Interviewer: The target is prophage CP4-57 integrase from Pseudomonadota, possibly just one domain of it.

Target sequence: MTIARIGEFFQRLEGYTNRKTQLALQLLILTLTRSGELRHGQWIEIIDKDWHIPAERMKMKRPHIVPLSDWALEILAEMRSLNKYGSPYFVTGNRNQPLSDMTLSKAMERLGYKGIAVPHGFRAMGSSVLNESGLWNPDAIERQLAHAESNAVRAAYNRAEYLDERRKMLQWYSDFIHQKISMK

Starting minibinder: NRARLREIRRLAQRMFDAGDREDVAEGEEAEREVALIFDLIDQIIPLLVTDEDRALLRRLAAAYFERKARQ

In silico complex, binder last:
């Protein structure tokens, strides 16, 4: 998925019949997380305006903080209003199960993106936008994408060093996407 | 101020000590040391109020990484 196509994507997404799947794809875009991280996200992991992903659900087995933009928080609020059965997952599948991996990829295909774009591609789009803006430290972008750091003390230090910048960065990215959607 | 800087030093030293134990630990013990490292940095983060606080952590971390590189 390219940034040039994001307006068309959101227009098609607005017509998608399953609201929880719409919101899940929007949240995936705005958080720059992996599908598996998002699908298993739990309400208890959201503390104030941050989403704390435990180490066991991260590729590199290090805990990860995802700052939440205002728009991401609005999406979570709507997901909470749709949580009829009290699921611990904020992206709920059937019978309080996590949303299936195939649900997001199938949605992309039904929106007309088969062979064109997949859910994981939103991370590459985000990386390109953030790097090309010239506004953000490349190390902050790497921390947001949860790219590997094997040394635990260095990973912890990097978490402290870039957290405030990443909060500003994700809010900027959310505003940037929102502005792109509003363009005709 | 001075009390906050002293607390940053204490927590950072505990984090570095956990890193040293993690280097020689295996399995569940290593996982517990990693968990402690991240718990300690999360206690340090709210103490980073001024540029001096952040500079202190940077300096302590740089010394730790330099020491580990020599080993």
């Amino acid at each position: 998925m390219t940034i040039a196509r994001i307006g068309e994507f959101f227009q098609r997404l607005e017509g998608y019949t399953n609201r929880k799947t719409q919101l899940a794809l929007q949240l995936l875009i705005l958080t720059l997380t992996r599908s598996g991280e998002l699908r298993h996200g739990q309400w208890i992991e959201i503390i104030d305006k941050d989403w704390h992903i435990p180490a066991e659900r991260m590729k590199m087995k290090r805990p990860h903080i995802v700052p939440l933009s205002d728009w991401a928080l609005e999406i979570l609020a709507e997901m909470r209003s749709l949580n009829k059965y009290g699921s611990p997952y904020f992206v709920t599948g059937n019978r309080n199960q996590p949303l299936s991996d195939m649900t997001l990829s199938k949605a992309m295909e039904r929106l007309g993106y088969k062979g064109i774009a997949v859910p994981h591609g939103f991370r590459a789009m985000g990386s390109s936008v953030l790097n090309e803006s010239g506004l953000w430290n490349p190390d902050a972008i790497e921390r947001q994408l949860a790219h590997a750091e094997s040394n635990a003390v260095r990973a912890a230090y990097n978490r402290a060093e870039y957290l405030d910048e990443r909060r500003k960065m994700l809010q900027w990215y959310s505003d940037f996407i929102h502005q792109k959607i509003s363009m005709k | 101020n001075r009390a906050r800087l002293r607390e940053i030093r204490r927590l950072a030293q505990r984090m570095f000590d956990a890193g040293d134990r993690e280097d020689v630990a295996e399995g569940e013990e290593a996982e517990r040391e990693v968990a402690l490292i991240f718990d300690l940095i999360d206690q340090i983060i709210p103490l980073l109020v001024t540029d001096e606080d952040r500079a202190l952590l940077r300096r302590l971390a740089a010394a730790y990484f330099e020491r580990k590189a020599r080993q």

Designer: Every structure and outcome here is a prediction, with no measurement behind it.

Interviewer: The first round changes the binder's Ile37 to Val, Arg58 to Trp and Tyr64 to Arg. Ile37 touches the target's Ala152 and Val153, Arg58 forms a salt bridge with its Glu161, and Tyr64 meets its Val153. How would you characterise the effect?

Designer: Very unfavourable: predicted binding suffers, and no reliable complex emerges. Trimming nonpolar contact, putting a charge beside Val153 and removing a salt bridge could all contribute.

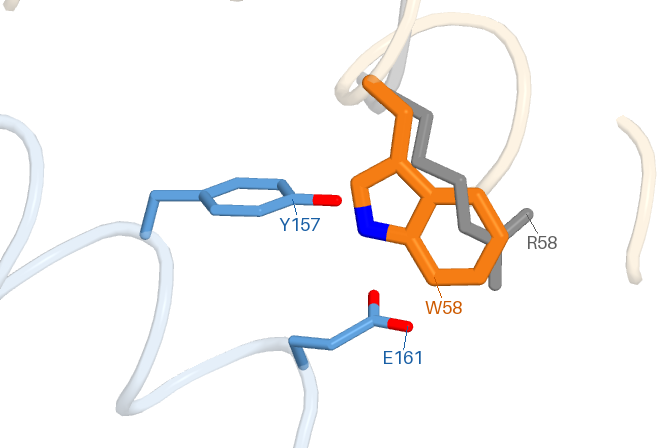
Arg58 to Trp, overlaid on the parent's pose near target Tyr157 and Glu161, with the old side chain gray, the new one orange and target residues blue. In every panel, a dashed line is a polar contact in that particular model; some don't hold up in repeat predictions, and the text doesn't count them.

Interviewer: Now Ile41 to Phe and Arg58 to Ile. Ile41 rests against target Ala156 and Ala160, and Arg58 pairs with Glu161. Weaker or stronger?

Designer: Much weaker in the prediction, with no dependable placement. Alanines allow a close approach, so a large ring may crowd them, though the charge pair goes too.

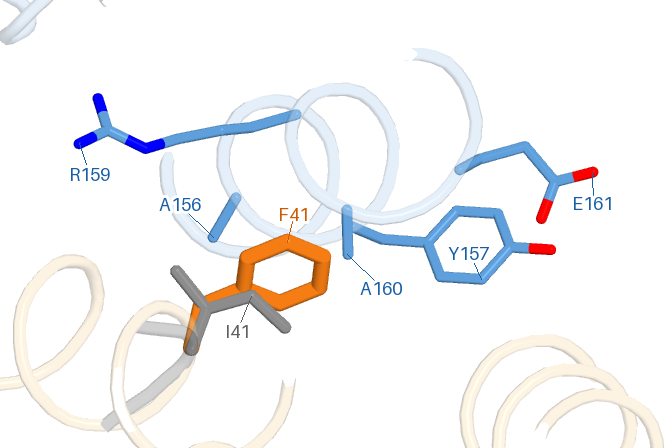
Ile41 to Phe, overlaid on the parent's pose near target Ala156, Ala160 and their neighbours.

Interviewer: What happens with Ala61 to Ile and Tyr64 to Ile? The originals contact target Tyr157 and Val153, respectively.

Designer: Predicted binding falls sharply, and the pose becomes uncertain. Isoleucine may be too bulky at 61, or a poor substitute for the ring at 64.

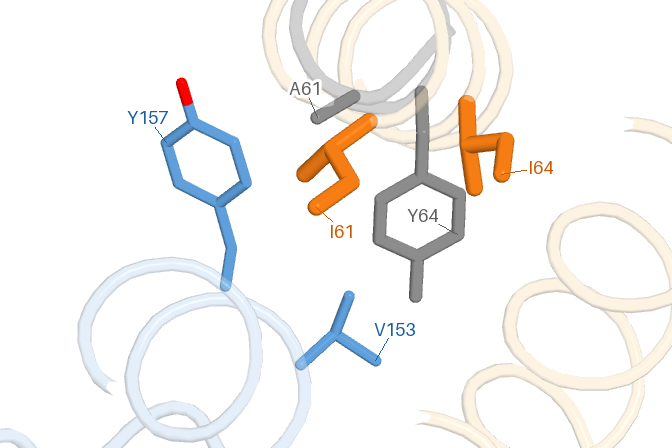
Ala61 to Ile and Tyr64 to Ile, overlaid on the parent's pose beside target Val153 and Tyr157.

Interviewer: Take Phe38 to Ile with Arg58 to His. Phe38 spans target Arg62, Pro63, Ala155, Ala156 and Arg159, while Arg58 bridges to Glu161. Beneficial, detrimental or neutral?

Designer: Strongly detrimental, as modelled, with no trustworthy pose. Isoleucine probably cannot cover that broad patch, and histidine is shorter than arginine and mostly uncharged.

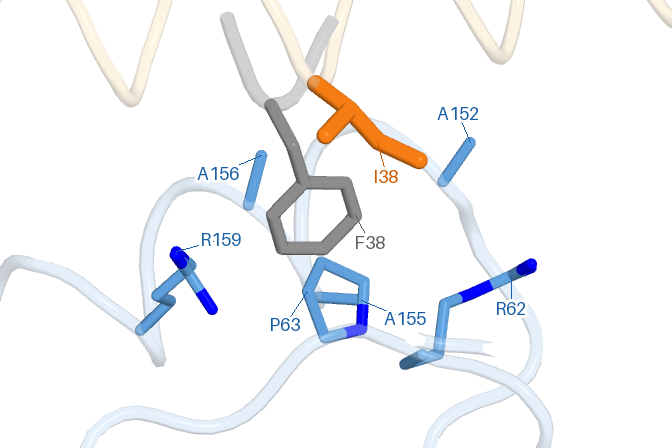
Phe38 to Ile, with target Arg62, Pro63, Ala152, Ala155, Ala156 and Arg159.

Interviewer: Consider Glu22 to Thr, Arg58 to Leu and Ala61 to Val. Glu22 has no lasting target contact, Arg58 pairs with target Glu161, and Ala61 touches Tyr157. Does binding improve?

Designer: No, it is predicted to worsen. Thr22 makes no lasting contact either. Leu58 and Val61 both meet Tyr157, while the binder's Phe65 loses that residue and picks up target Asn151. The missing salt bridge and shifted packing may explain the drop. A pose survives, though, so losing Arg58 need not by itself undo the complex.

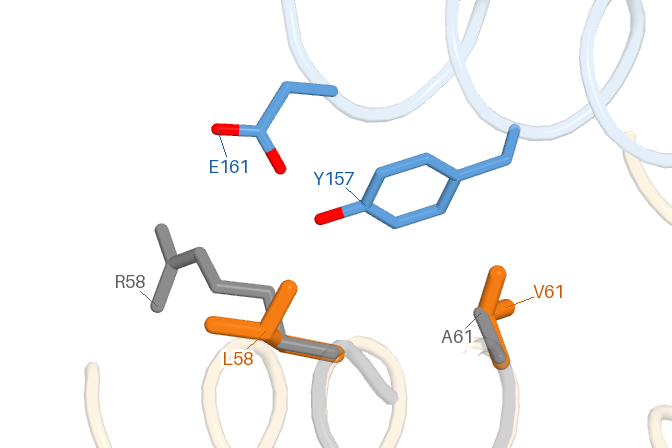
Arg58 to Leu and Ala61 to Val, beside target Tyr157 and Glu161.

Interviewer: Phe38 covers the patch around target Pro63 and Ala156, and Leu57 leans on Tyr157. If I introduce Phe38 to Tyr and Leu57 to Gln, does binding go down?

Designer: Yes, the prediction drops steeply and gives no clear arrangement. Both changes add polar groups to nonpolar contacts, where shedding water may be costly. The starting design remains the parent sequence.

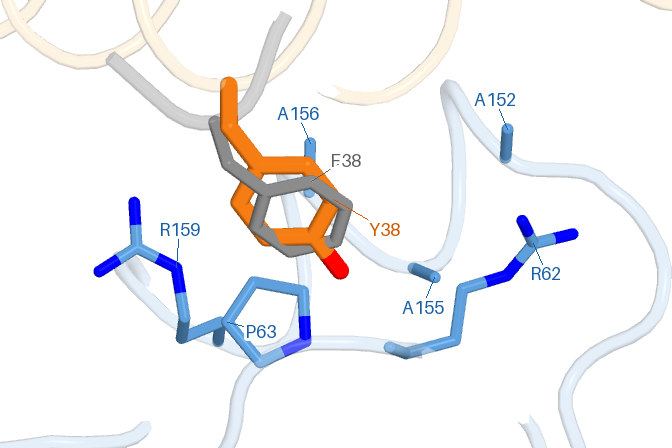
Phe38 to Tyr, facing target Arg62, Pro63, Ala156 and nearby residues.

Interviewer: Next come Ile45 to Met and Arg54 to Lys. Ile45 touches target Ala160 and Leu163, and Arg54 has no consistent partner. What is the effect?

Designer: Favourable: predicted binding improves, and both changes enter the parent sequence. Met45 lies against Arg159 and Ala160, and Lys54 grazes target Asp164. Flexible methionine may follow this surface better, and lysine suits an acidic neighbour, but their shares cannot be separated.

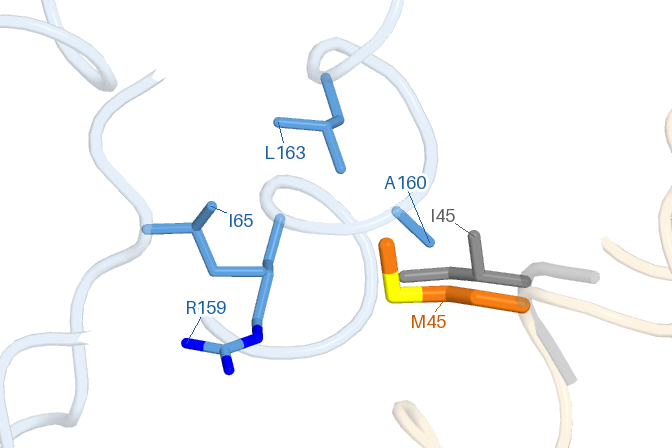
Ile45 to Met, with target Ile65, Arg159, Ala160 and Leu163.

Interviewer: Try Asp42 to Gly and Phe65 to Val. Asp42 forms a salt bridge with target Arg159, and Phe65 contacts Val153, Arg154 and Tyr157. Stronger or weaker?

Designer: Far weaker, by prediction, and the binder finds no convincing position. Glycine removes the charge and may loosen the helix, while valine lacks the ring's reach.

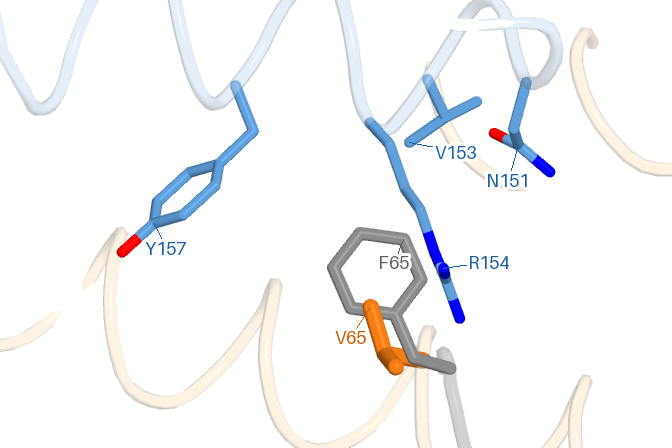
Phe65 to Val, near target Asn151, Val153, Arg154 and Tyr157.

Interviewer: What happens if Asp42 to Gly comes with Leu57 to Glu? Those positions meet target Arg159 and Tyr157, respectively.

Designer: Binding likely goes far down, with the pose again unresolved. Besides the lost salt bridge, a charge replaces a greasy contact with the tyrosine, which may be costly.

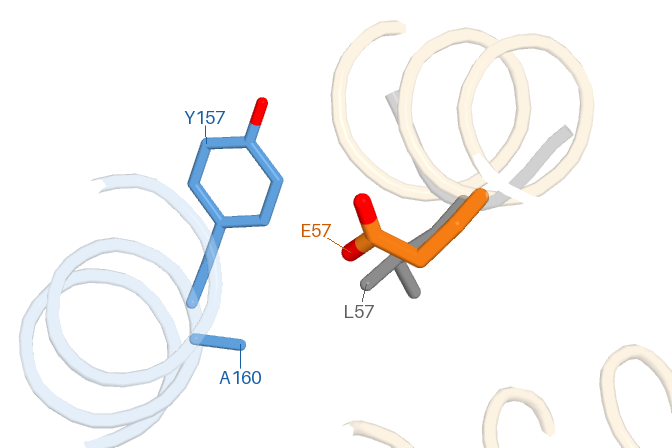
Leu57 to Glu, overlaid on the parent's pose near target Tyr157 and Ala160.

Interviewer: Choose a label for Ile41 to Leu plus Ala61 to Asn. Ile41 sits against target Ala156 and Ala160, and Ala61 against Tyr157.

Designer: Heavily detrimental in the prediction, with no credible complex. Leucine branches differently and may fit poorly, while asparagine brings bulk and polarity to a close nonpolar contact.

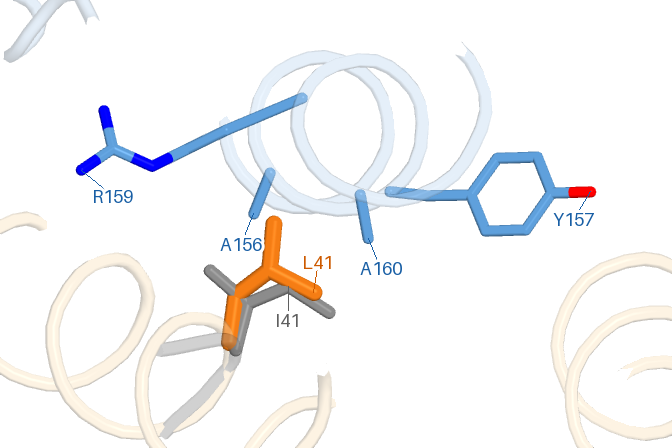
Ile41 to Leu, overlaid on the parent's pose beside target Ala156, Tyr157, Arg159 and Ala160.

Interviewer: Do Asp42 to Asn, Tyr64 to Ile and Phe65 to Met improve binding? Asp42 pairs with target Arg159, both rings touch Val153, and Phe65 also reaches Arg154 and Tyr157.

Designer: No, predicted binding is much worse, and the placement is unreliable. Asparagine keeps the shape without the charge, and two aromatic surfaces disappear. Any of these could matter.

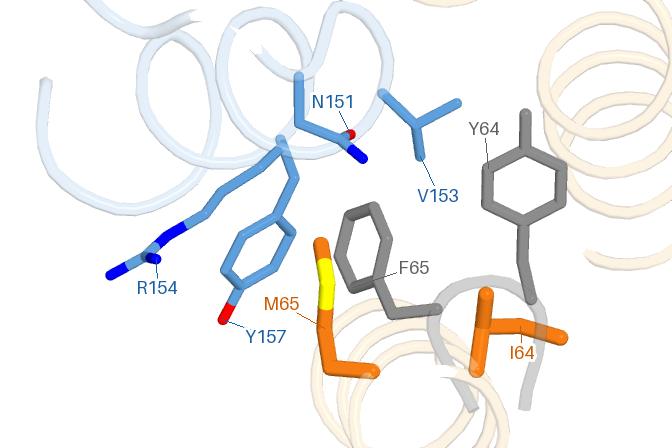
Phe65 to Met and Tyr64 to Ile, with target Asn151, Val153, Arg154 and Tyr157.

Interviewer: Val34 touches target Ala152, Ile41 meets Ala156 and Ala160, and Leu48, in a binder loop, just brushes Ala160. If I introduce Val34 to Ala, Ile41 to Val and Leu48 to Phe, does binding go down?

Designer: No, it is predicted to go up, and all three join the parent sequence. Ala34 only skims Ala152, Val41 keeps Ala156, and Phe48 settles against Ala160. The binder's Lys54 now lies along target Glu161 and hydrogen-bonds to its backbone. Smaller side chains may let the helices sit closer while the ring covers Ala160, but no single change can take the credit.

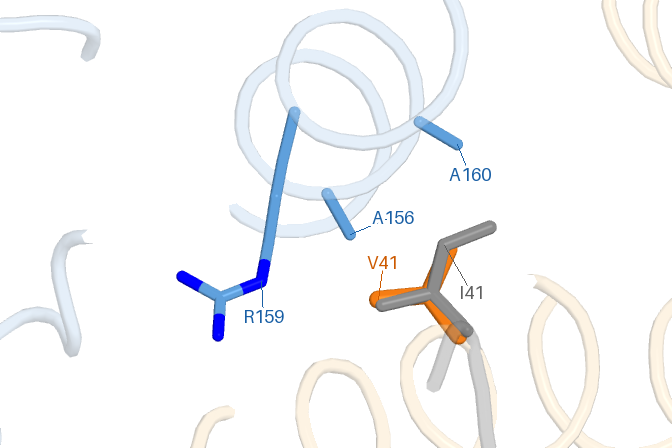
Ile41 to Val, beside target Ala156, Arg159 and Ala160.

Interviewer: Characterise Phe38 to Leu, Lys54 to Val and Phe65 to Glu. Phe38 covers the target's Pro63 patch, Lys54 holds Glu161 and forms a salt bridge with Asp164, and Phe65 meets Val153, Arg154 and Tyr157.

Designer: Very unfavourable for predicted binding, leaving no secure pose. Losing both broad rings probably hurts, and valine cannot make lysine's polar bonds.

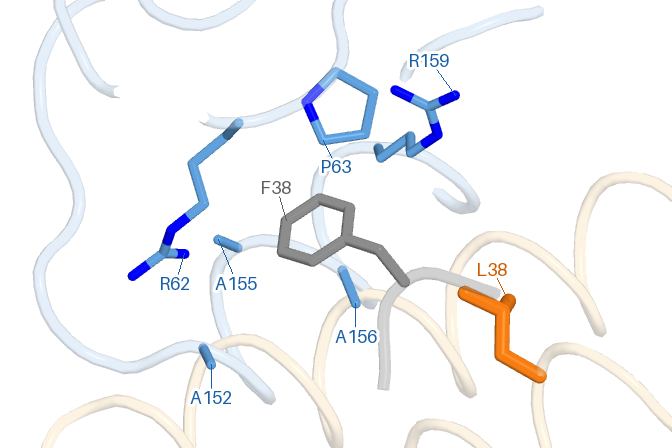
Phe38 to Leu, overlaid on the parent's pose near target Arg62, Pro63, Ala156 and their neighbours.

Interviewer: Now Val41 to Ile, Met45 to Ile and Lys54 to Arg, each restoring a starting residue. Val41 touches target Ala156, Met45 reaches Arg159, Ala160 and Leu163, and Lys54 engages Glu161 and Asp164. Weaker or stronger?

Designer: Much weaker, as computed, although a pose remains. Ile41 regains Ala160, Ile45 loses Leu163, and Arg54 keeps the Asp164 salt bridge but lets go of Glu161. Those losses may outweigh the gain, suggesting that shape matters alongside charge and greasiness.

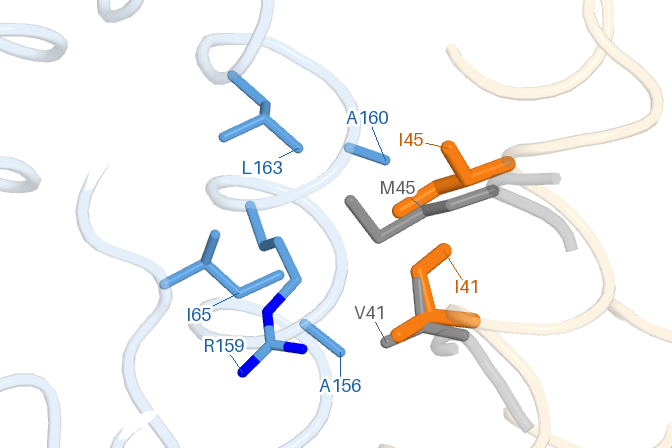
Met45 to Ile and Val41 to Ile, with target Ile65, Ala156, Arg159, Ala160 and Leu163.

Interviewer: What happens with Phe16 to Trp, Ala34 to Ser and Asp42 to Glu? Phe16 touches target Val153, Ala34 skims Ala152, and Asp42 pairs with Arg159.

Designer: Binding likely goes down. Trp16 still meets Val153, Ser34 lightly touches Ala152 and target Arg62, and Glu42 keeps the salt bridge. The contacts don't explain this drop.

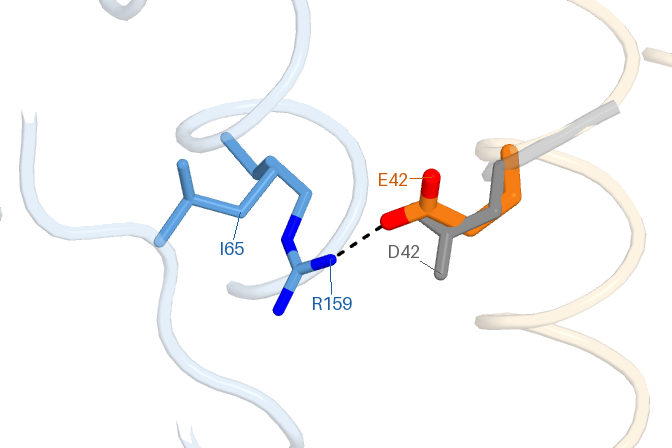
Asp42 to Glu, near target Ile65 and Arg159.

Interviewer: Which design comes out best overall?

Designer: The one from round twelve, carrying Val34 to Ala, Ile41 to Val, Ile45 to Met, Leu48 to Phe and Arg54 to Lys. It is predicted to bind far better than the start, with a confidently modelled interface.

Its sequence is: NRARLREIRRLAQRMFDAGDREDVAEGEEAEREAALIFDLVDQIMPLFVTDEDKALLRRLAAAYFERKARQ

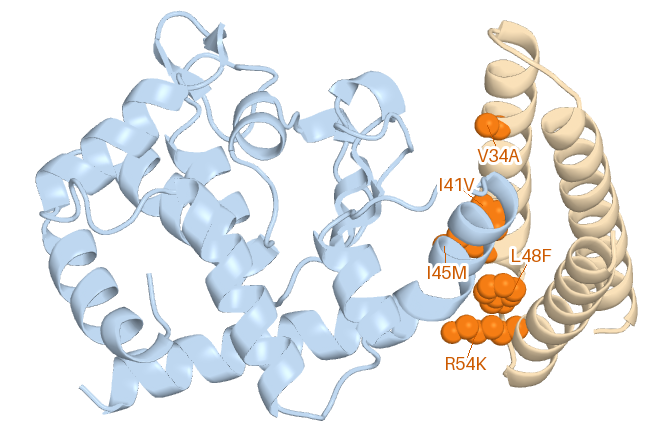
The whole final complex, with the target pale blue, the binder pale orange and side chains that differ from the start as orange spheres.

Interviewer: What does this target want from a binder?

Designer: The predictions favor close nonpolar cover of the target's helical stretch from Ala152 to Asp164. On the binder, Phe38 spans the patch around Pro63 and Ala156. Phe16, Ile37, Tyr64 and Phe65 gather around target Val153, while Leu57, little Ala61 and Phe65 meet Tyr157. Compact Val41 faces Ala156, with flexible Met45 and aromatic Phe48 over Ala160.

They also favor complementary charges: binder Asp42 against target Arg159, Arg58 against Glu161, and Lys54 reaching both Asp164 and the Glu161 backbone.

They argue against replacing the rings at 38, 64 and 65, adding bulk at 41 or 61, making 57 polar, or removing those charges. Since the changes always come in groups, each preference for a single position remains an inference.